Antibody Fv designs against a class I SAM-dependent methyltransferase

Target, a class I SAM-dependent methyltransferase or one domain of it: MNQKLHWNTVYNTKNDVELGWYEKQPQQTLALVERCNLPKTASILNVGAGTTTLIDYLLEQGYQNLIANDLSNIALQHLKERVKKSYNHDLTTICDDLTQPKKLKDIQEIDLWIDRAVLHFFLSEKAISNYFNLIKHTVKINGFVIIAVFALNGAEKCSGLPLKRYNTKMLQYQLGTSFKLVTDFNYTYINPFGGERPYTYTLFQRIG

Starting Fv, numbered sequentially along each chain: VH: EVQLQQSGTVLARPGTSVKMSCKASGYTFIDHSIHWVKQRPGQGLEWIGSILPEFDIINYKQKFKGKAKLTAVTSASTAYMEVNSLTNEDSAVYYCTRREGGFQLAYWGQGTLVTVSA VL: DIQMTQTTSSLSASLGDRVTIGCRASQDISGRLNWYQQKPDGAVRLLIYYANNLQSGVPSRFSGSGSGTHFSLTISNLEQEDIGTYFCHQMYSLPFTFGSGTKLEIK

The predicted pose of the binder on its target:
């Protein structure tokens, strides 16, 4: 299946409020960002950003060194245009596959990695390994990793695609002993259609 | 031409609420956050909070959480601030101002004078 | 919260003078410092943004300088219309705080 074509079709044909992962107010992620206590000059990488409102929240809070990644160049174009309108800011975007990174390999020394609803689409051991190896390549020592994905009692599909569910122990195992769990919680997201989506939210800090 | 027209002077009793308006024109209302600033008589400027109308992204200075409520009505291109449980300390001029694409406040309303007296 | 300190609360100067108003931030604000003028009638306008950029329509006798935690506003060739109170303002981190202001009077 061509994942890029799938996501480009979704973002080309649907409004943001029609997306099953849309968050008008991403309060859970914002709470974890606040917990990191980063300077406003910190480099923040949001992977699989789509057309997220999180970028706008971070900009309004004074974060300026933001990088948005997605597989869909259409999503990134929408996001870049929105940010340019509101902030007269040329958002740095990287269209790249997290499971076979090319441009993302040139990114280093990131203070904060943010993944919401992305990792759970990676099913093969190779794809998952490549994703976590990219985190270890990209995030600086003392930097942070936020991963929020469907919990073990969550849905088995999203956007018509199969997915892998996680708990905190599984995420810790994948990150290894170089990362320390700072905090975690479960949160049931209510999508725009009233559907319940249990998530596991985690914040890790790199210690080695 | 960008303009912010604020509502008129308010005389209020302690313990009541006041809701003031900031009507915007000359630009696309949802694209810029509106910031609110308080100035007591003979005092400096104090930032209250902001609202980005596109997604109702609201930020408050801590002392104003629960005291001030920021809202926006996109169809009317109007931002509002409601200040509740009025006391003499709330007697002030209140300004609305628009954040530019960058981080500066280039366009200011004329201010709304609120006087709280027993 | 980031404190913005304007040590001089008021100053007097003569027409034609060069006036400098200082502002200190309690931490590095990465040059995200703006200057505002409030006229005696209460009208507020932006003069300088990002420490040293002149706002469109503001006379070139106004200039800003500084970095890190120390900033200043300079008015060369002071004119009668420059009467007012001058505020520095940081927009680096929430809450976006103002300095206490420096009132400028003409002798």
């Amino acid at each position: 299946m061509n994942q890029k074509l799938h996501w480009n079709t979704v973002y080309n044909t649907k409004n943001d409020v029609e997306l099953g992962w849309y968050e008008k107010q991403p309060q859970q992620t914002l709470a974890l960002v606040e917990r990191c206590n980063l300077p406003k000059t910190a480099s923040i990488l949001n992977v699989g950003a789509g057309t997220t409102t999180l970028i706008d929240y971070l900009l309004e809070q004074g974060y300026q060194n933001l990088i948005a990644n997605d597989l869909s160049n259409i999503a990134l174009q929408h996001l870049k245009e929105r940010v340019k309108k509101s902030y007269n800011h040329d958002l740095t975007t990287i269209c790249d596959d997290l499971t076979q990174p090319k441009k993302l390999k040139d990114i280093q020394e990131i203070d904060l990695w943010i993944d919401r609803a992305v990792l759970h689409f990676f099913l093969s051991e190779k794809a998952i390994s490549n994703y976590f190896n990219l985190i270890k390549h990209t995030v600086k020592i003392n930097g942070f990793v936020i991963i929020a994905v469907f919990a073990l009692n969550g849905a088995e599909k999203c956007s018509g695609l199969p997915l892998k569910r996680y708990n905190t122990k599984m995420l810790q195992y994948q990150l290894g002993t170089s990362f320390k769990l700072v905090t975690d919680f479960n949160y049931t997201y209510i999508n725009p259609f009233g559907g319940e989506r249990p998530y596991t939210y985690t914040l890790f800090q790199r210690i080695g | 031409e960008v303009q912010l027209q604020q509502s008129g002077t308010v005389l209020a009793r302690p313990g009541t609420s006041v809701k003031m308006s900031c009507k915007a024109s000359g630009y696309t209302f949802i694209d810029h956050s509106i910031h609110w600033v308080k100035q007591r008589p003979g005092q400096g400027l104090e930032w209250i909070g902001s609202i980005l109308p596109e997604f109702d992204i609201i930020n408050y200075k801590q002392k104003f959480k629960g005291k001030a409520k920021l809202t926006a009505v996109t169809s009317a291109s109007t931002a509002y601030m409601e200040v509740n449980s009025l006391t003499n300390e709330d007697s002030a001029v209140y300004y609305c101002t628009r954040r530019e694409g960058g981080f500066q406040l280039a366009y200011w309303g004329q201010g709304t004078l609120v006087t709280v007296s027993a | 919260d980031i404190q913005m300190t304007q040590t001089t609360s008021s100053l007097s100067a003569s027409l034609g003078d060069r006036v400098t108003i200082g502002c200190r931030a309690s931490q590095d604000i990465s040059g995200r410092l703006n200057w505002y003028q409030q006229k005696p009638d209460g009208a507020v306008r932006l003069l300088i943004y990002y420490a040293n950029n002149l706002q469109s329509g503001v006379p070139s006798r106004f200039s800003g300088s500084g970095s890190g935690t120390h900033f200043s506003l300079t008015i060369s060739n002071l004119e009668q219309e420059d009467i007012g109170t001058y505020f520095c303002h940081q927009m680096y981190s929430l809450p976006f705080t103002f300095g206490s202001g420096t009132k400028l009077e003409i002798k």

All structures and binding changes here were predicted by computation, not observed in experiments.

The first mutant combined heavy F103V and light Y92S. Heavy F103 had grazed target L59, while light Y92 lay against target K40 and hydrogen-bonded to its backbone. The predicted interaction with the target was greatly weakened. No reliable pose emerged, perhaps because two aromatic rings were lost at once, and the starting design remained the parent.

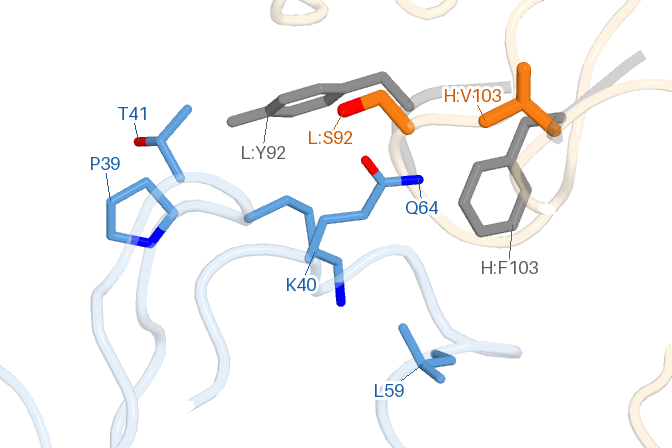
Light Y92S and heavy F103V near target K40 and L59, with old side chains gray, new ones orange and target residues blue. Here and below, any dashes link polar atoms that lie close in one sampled model; a bond that most other predictions lack is treated as absent in the text.

Next came heavy D31W, heavy E54R and light S30G. Heavy D31 had made a backbone hydrogen bond to target S86, heavy E54 had rested on target R82 near the like-charged target D56, and light S30 had brushed target T41. Predicted binding after these swaps was better than the parent's, and all three were carried forward. Heavy W31 kept the backbone bond and covered helical target residues R82, K85 and S86, while heavy R54 only skimmed R82. Light G30 made no lasting contact, and light R32 lost its bond to the target G62 backbone. Added burial and relief of charge repulsion may both have helped.

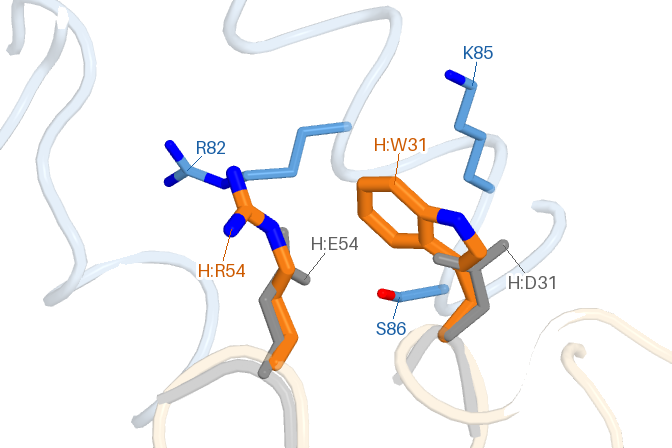
Heavy D31W and E54R beside target R82, K85 and S86.

Heavy L52K, heavy F103Y and light R32E were tried together. In the parent, heavy L52 grazed target E60 and Y87, heavy F103 leaned on Y87, and light R32 hydrogen-bonded to target Q64. Their modelled effect was to reduce binding sharply. With no dependable pose, the cause was unclear.

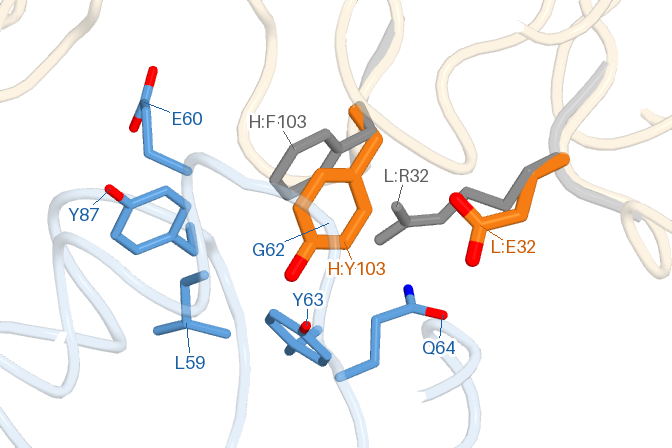
Heavy F103Y and light R32E overlaid on the parent's pose, near target Q64 and Y87.

Another mutant carried heavy I57G, heavy G101N and light S93T. Heavy I57 had nestled against target D56, Y57 and E60, heavy G101 had skimmed target S86 to N88, and light S93 had touched target K40. Predicted recognition of the target was far poorer. Light T93 gained a hydrogen bond to K40, but heavy N101 made only glancing contacts and heavy G57 hardly reached Y57. Losing the isoleucine's grip on the helix probably outweighed the new bond.

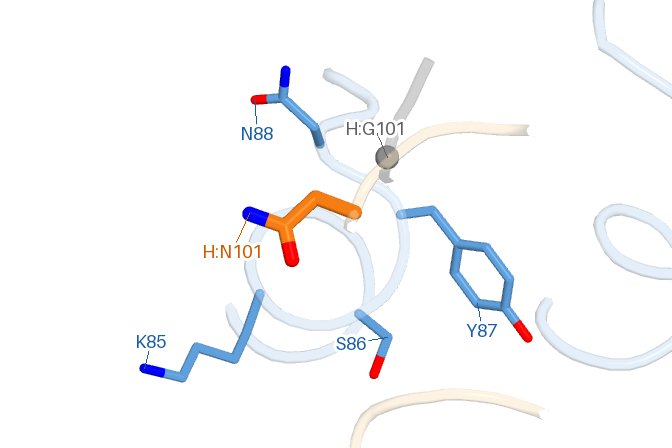
Heavy G101N beside target K85, S86, Y87 and N88.

Heavy L52Y was paired with light Y92N, replacing a leucine in faint contact with target E60 and Y87 and the tyrosine on target K40. Here, predicted binding suffered. Heavy Y52 hydrogen-bonded to target D56 and S86 and pressed against E60 and Y87, while light N92 left K40 and bonded to target Q64. These new bonds apparently could not make up for releasing the K40 loop, though the swaps were not tested apart.

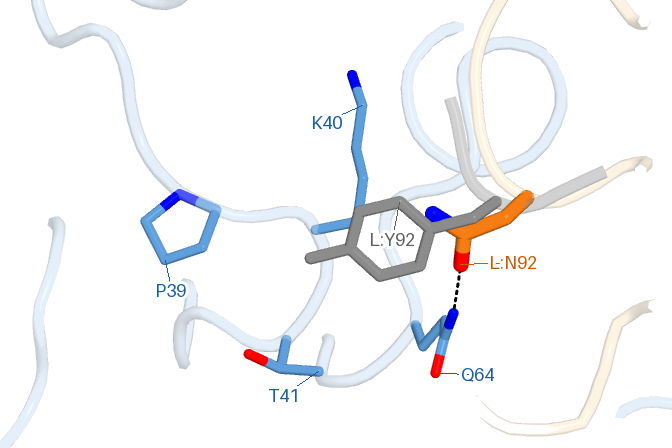
Light Y92N with target P39, K40, T41 and Q64.

Heavy R99N came with light Y92D. Heavy R99 had formed a salt bridge with target E60, bonded to the target S86 backbone and lain against target Y87, while light Y92 held target K40. Versus the parent, this mutant was predicted to bind far worse. Its pose was uncertain, but a short, neutral asparagine could not have replaced the salt bridge.

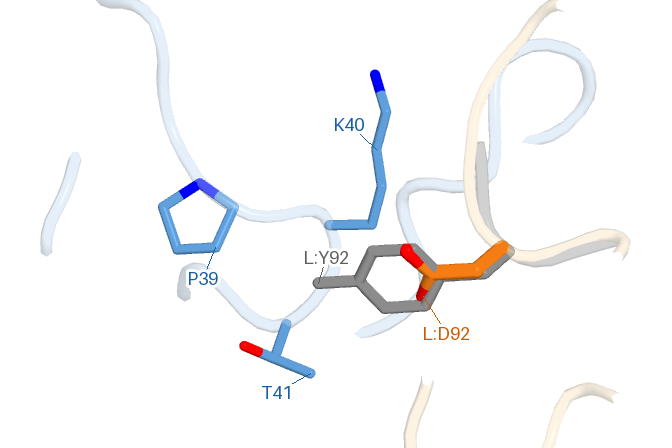
Light Y92D overlaid on the parent's pose, by target P39, K40 and T41.

Heavy N59K and light Y92K replaced an asparagine that brushed target E60 and the ring against target K40. The computed interaction was much weakened. No clear pose formed. Lysine beside K40 could have been repelled, but the losses with serine, asparagine and aspartate pointed more to the missing ring.

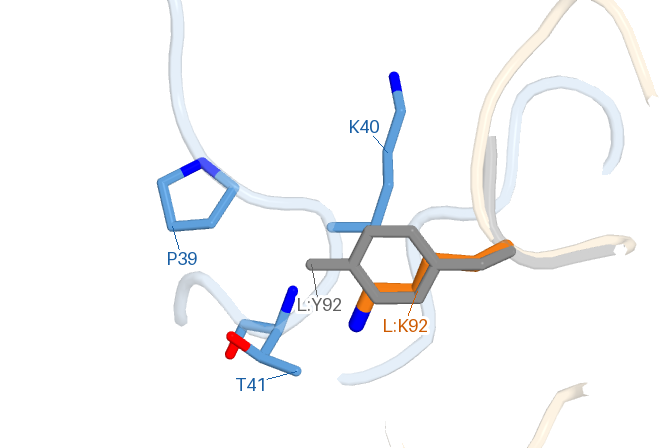
Light Y92K overlaid on the parent's pose, by target P39, K40 and T41.

Heavy F103P, on its own, changed the CDR-H3 ring resting on target Y87. Predicted binding after the swap was far worse than the parent's. The complex could not be placed reliably. Proline removed the aromatic surface and may also have distorted the loop.

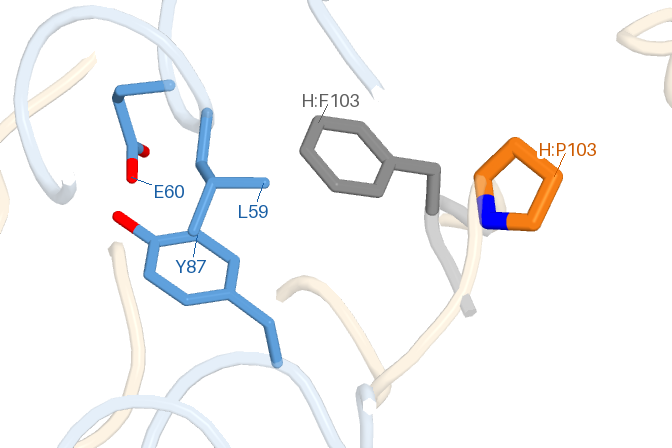
Heavy F103P overlaid on the parent's pose, near target L59, E60 and Y87.

Heavy I57Y altered only the CDR-H2 residue set against target D56, Y57 and E60. Its predicted effect was to cut binding severely. No trustworthy pose remained. Since glycine had also accompanied a loss, this spot probably needed a close fit, with tyrosine too bulky.

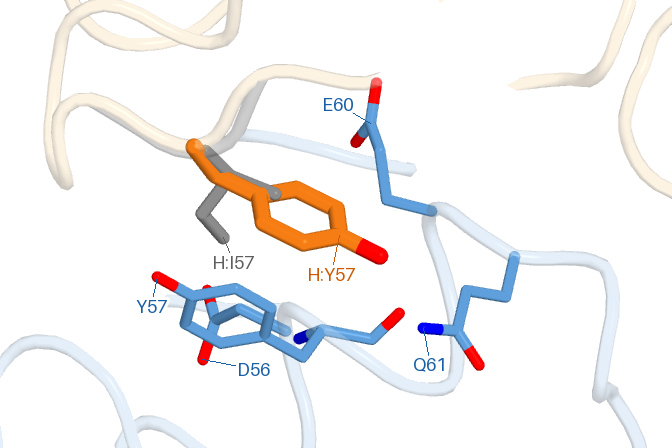
Heavy I57Y overlaid on the parent's pose, by target D56, Y57, E60 and Q61.

Heavy I57Q changed that same helix contact, alongside light R32D at the arginine bonded to target Q64. Modelled recognition was much poorer. There was no firm pose to inspect, although both swaps changed the chemistry, from nonpolar to polar and from positive to negative.

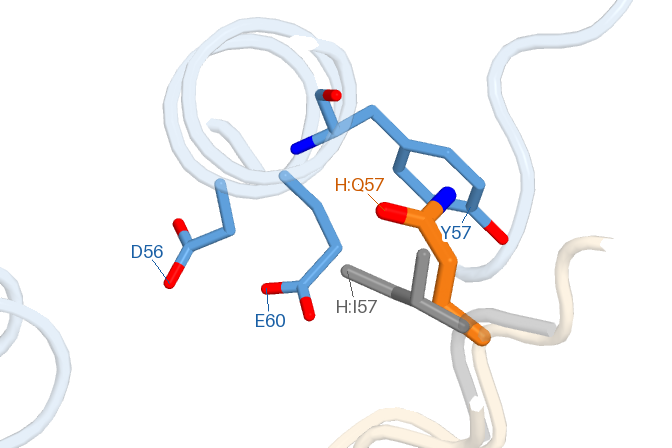
Heavy I57Q overlaid on the parent's pose, by target D56, Y57 and E60.

Heavy F55Y and heavy F103W exchanged two phenylalanines, the first lying on target T53, D56 and R82 and the second on target Y87. With this pair, predicted binding improved, and the mutant became the parent. Heavy Y55 kept its contacts and added a hydrogen bond to R82, while heavy W103 spread over target L59, E60 and Y87. Either could have supplied the gain, since each extended an aromatic contact already in place.

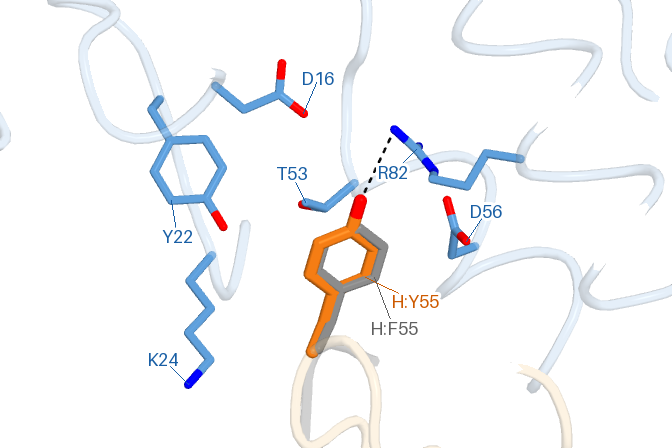
Heavy F55Y among target K24, T53, D56 and R82.

Heavy D56Q and heavy I57T changed the salt-bridge partner of target K24 and the isoleucine on target D56, Y57 and E60. Against the parent, the pair was expected to bind far worse. The pose was unresolved, and either the lost charge or the smaller, more polar threonine could have been responsible.

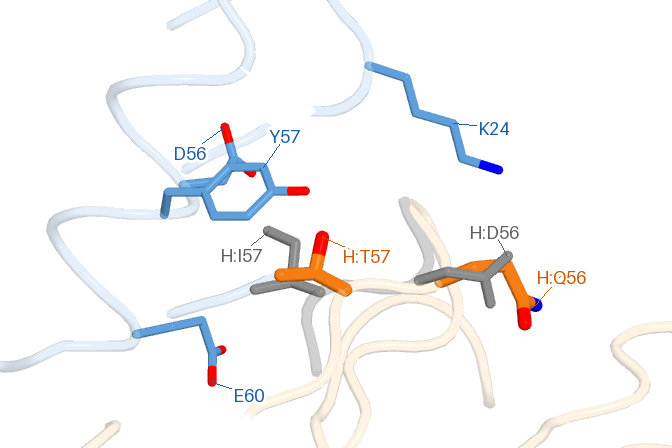
Heavy I57T and D56Q overlaid on the parent's pose, near target K24, D56, Y57 and E60.

Heavy G102L added a side chain at a CDR-H3 position with no lasting target contact. The predicted interaction was strengthened, and the swap was kept. Heavy L102 settled against target Y87 and H89. Heavy W103 shifted from target L59 to Q64, and heavy R99 lost its bond to the target S86 backbone. Burying leucine against two rings likely more than paid for the rearrangement.

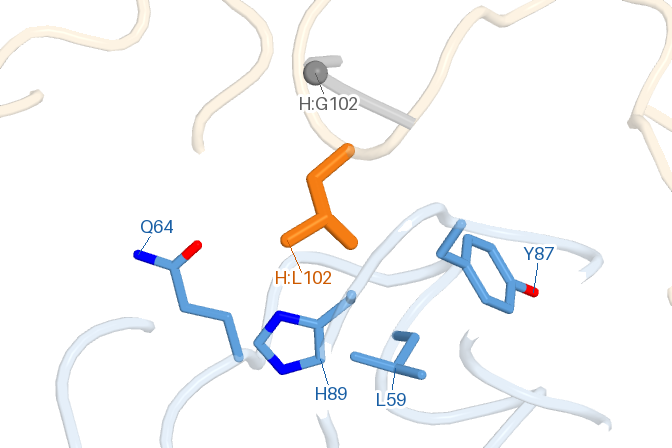
Heavy G102L, with the old binder overlaid on the new pose, near target L59, Q64, Y87 and H89.

Heavy W103G was combined with light R32V. Both old residues had leaned on target Q64, and light R32 was again bonded to the target G62 backbone. Computed binding after these swaps fell far below the parent's. Heavy G103 made no stable contact, light V32 only grazed Q64, and heavy S33 lost its hydrogen bond to target E60. Heavy L102 reached Q64, but apparently could not replace two large side chains.

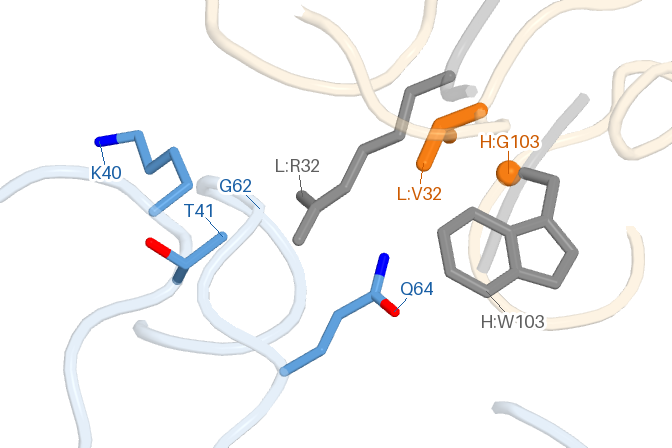
Light R32V and heavy W103G near target G62 and Q64.

Heavy Y55R, light R32V and light S93G replaced residues touching, respectively, target T53, D56 and R82, target G62 and Q64, and target K40. Together they were predicted to reduce binding greatly. No credible pose was found, and with separate patches disturbed at once, no single swap could be blamed.

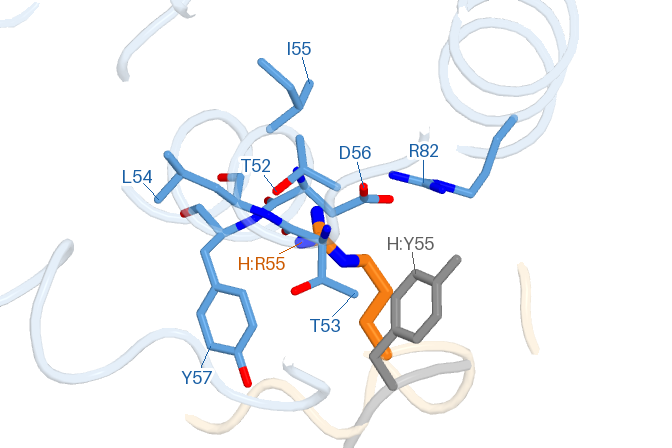
Heavy Y55R overlaid on the parent's pose, by target T53, D56 and R82.

Heavy R99F, light Y92R and light S93D changed the salt-bridge partner of target E60 and both residues against target K40. Predicted recognition was far poorer. The pose was undetermined, but losing the bridge and the tyrosine plausibly mattered, as with heavy R99N and light Y92D.

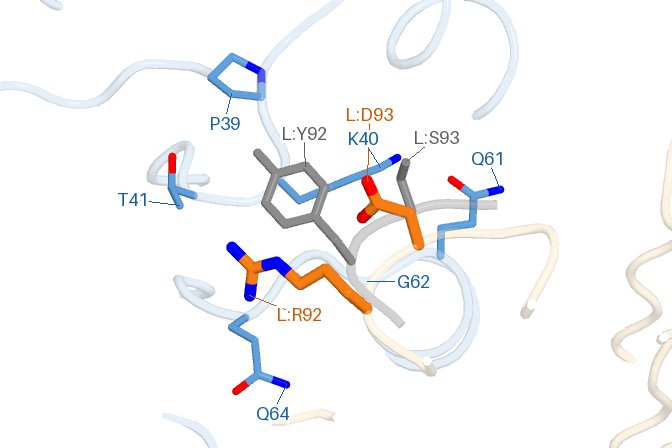
Light Y92R and S93D near target P39, K40 and T41.

The best design overall carried heavy D31W, E54R, F55Y, G102L and F103W with light S30G. It had a confidently modelled interface and was predicted to bind far better than the start.

Final Fv: VH: EVQLQQSGTVLARPGTSVKMSCKASGYTFIWHSIHWVKQRPGQGLEWIGSILPRYDIINYKQKFKGKAKLTAVTSASTAYMEVNSLTNEDSAVYYCTRREGLWQLAYWGQGTLVTVSA VL: DIQMTQTTSSLSASLGDRVTIGCRASQDIGGRLNWYQQKPDGAVRLLIYYANNLQSGVPSRFSGSGSGTHFSLTISNLEQEDIGTYFCHQMYSLPFTFGSGTKLEIK

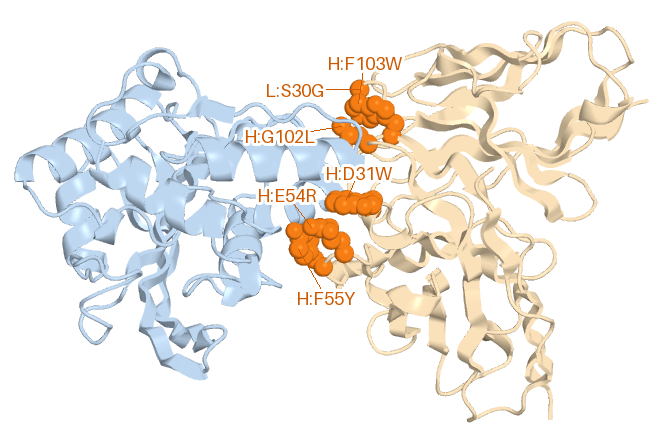
The final complex, with the target pale blue, the binder pale orange and side chains that differ from the start as orange spheres.

The predictions favored keeping the contacts around target E60: arginine at heavy 99 for the salt bridge, serine at heavy 33 for a hydrogen bond, and compact nonpolar residues at heavy 52 and 57. They also favored aspartate at heavy 56 opposite target K24, tyrosine at light 92 on target K40, and arginine at light 32 by target G62 and Q64. Predicted gains came with added surface: tryptophan at heavy 31 and tyrosine at heavy 55 around target R82, tryptophan at heavy 103, and leucine at heavy 102 against target Y87 and H89, the only gain isolated to one swap. Heavy R54 was less certain, since it ended near the like-charged target R82.

The predictions disfavored proline or small residues at heavy 103 and every replacement tried for heavy I57, heavy R99, light R32 and light Y92. Among these, only heavy F103P and I57Y were tested alone. Extra hydrogen bonds did not rescue mutants that gave up established packing.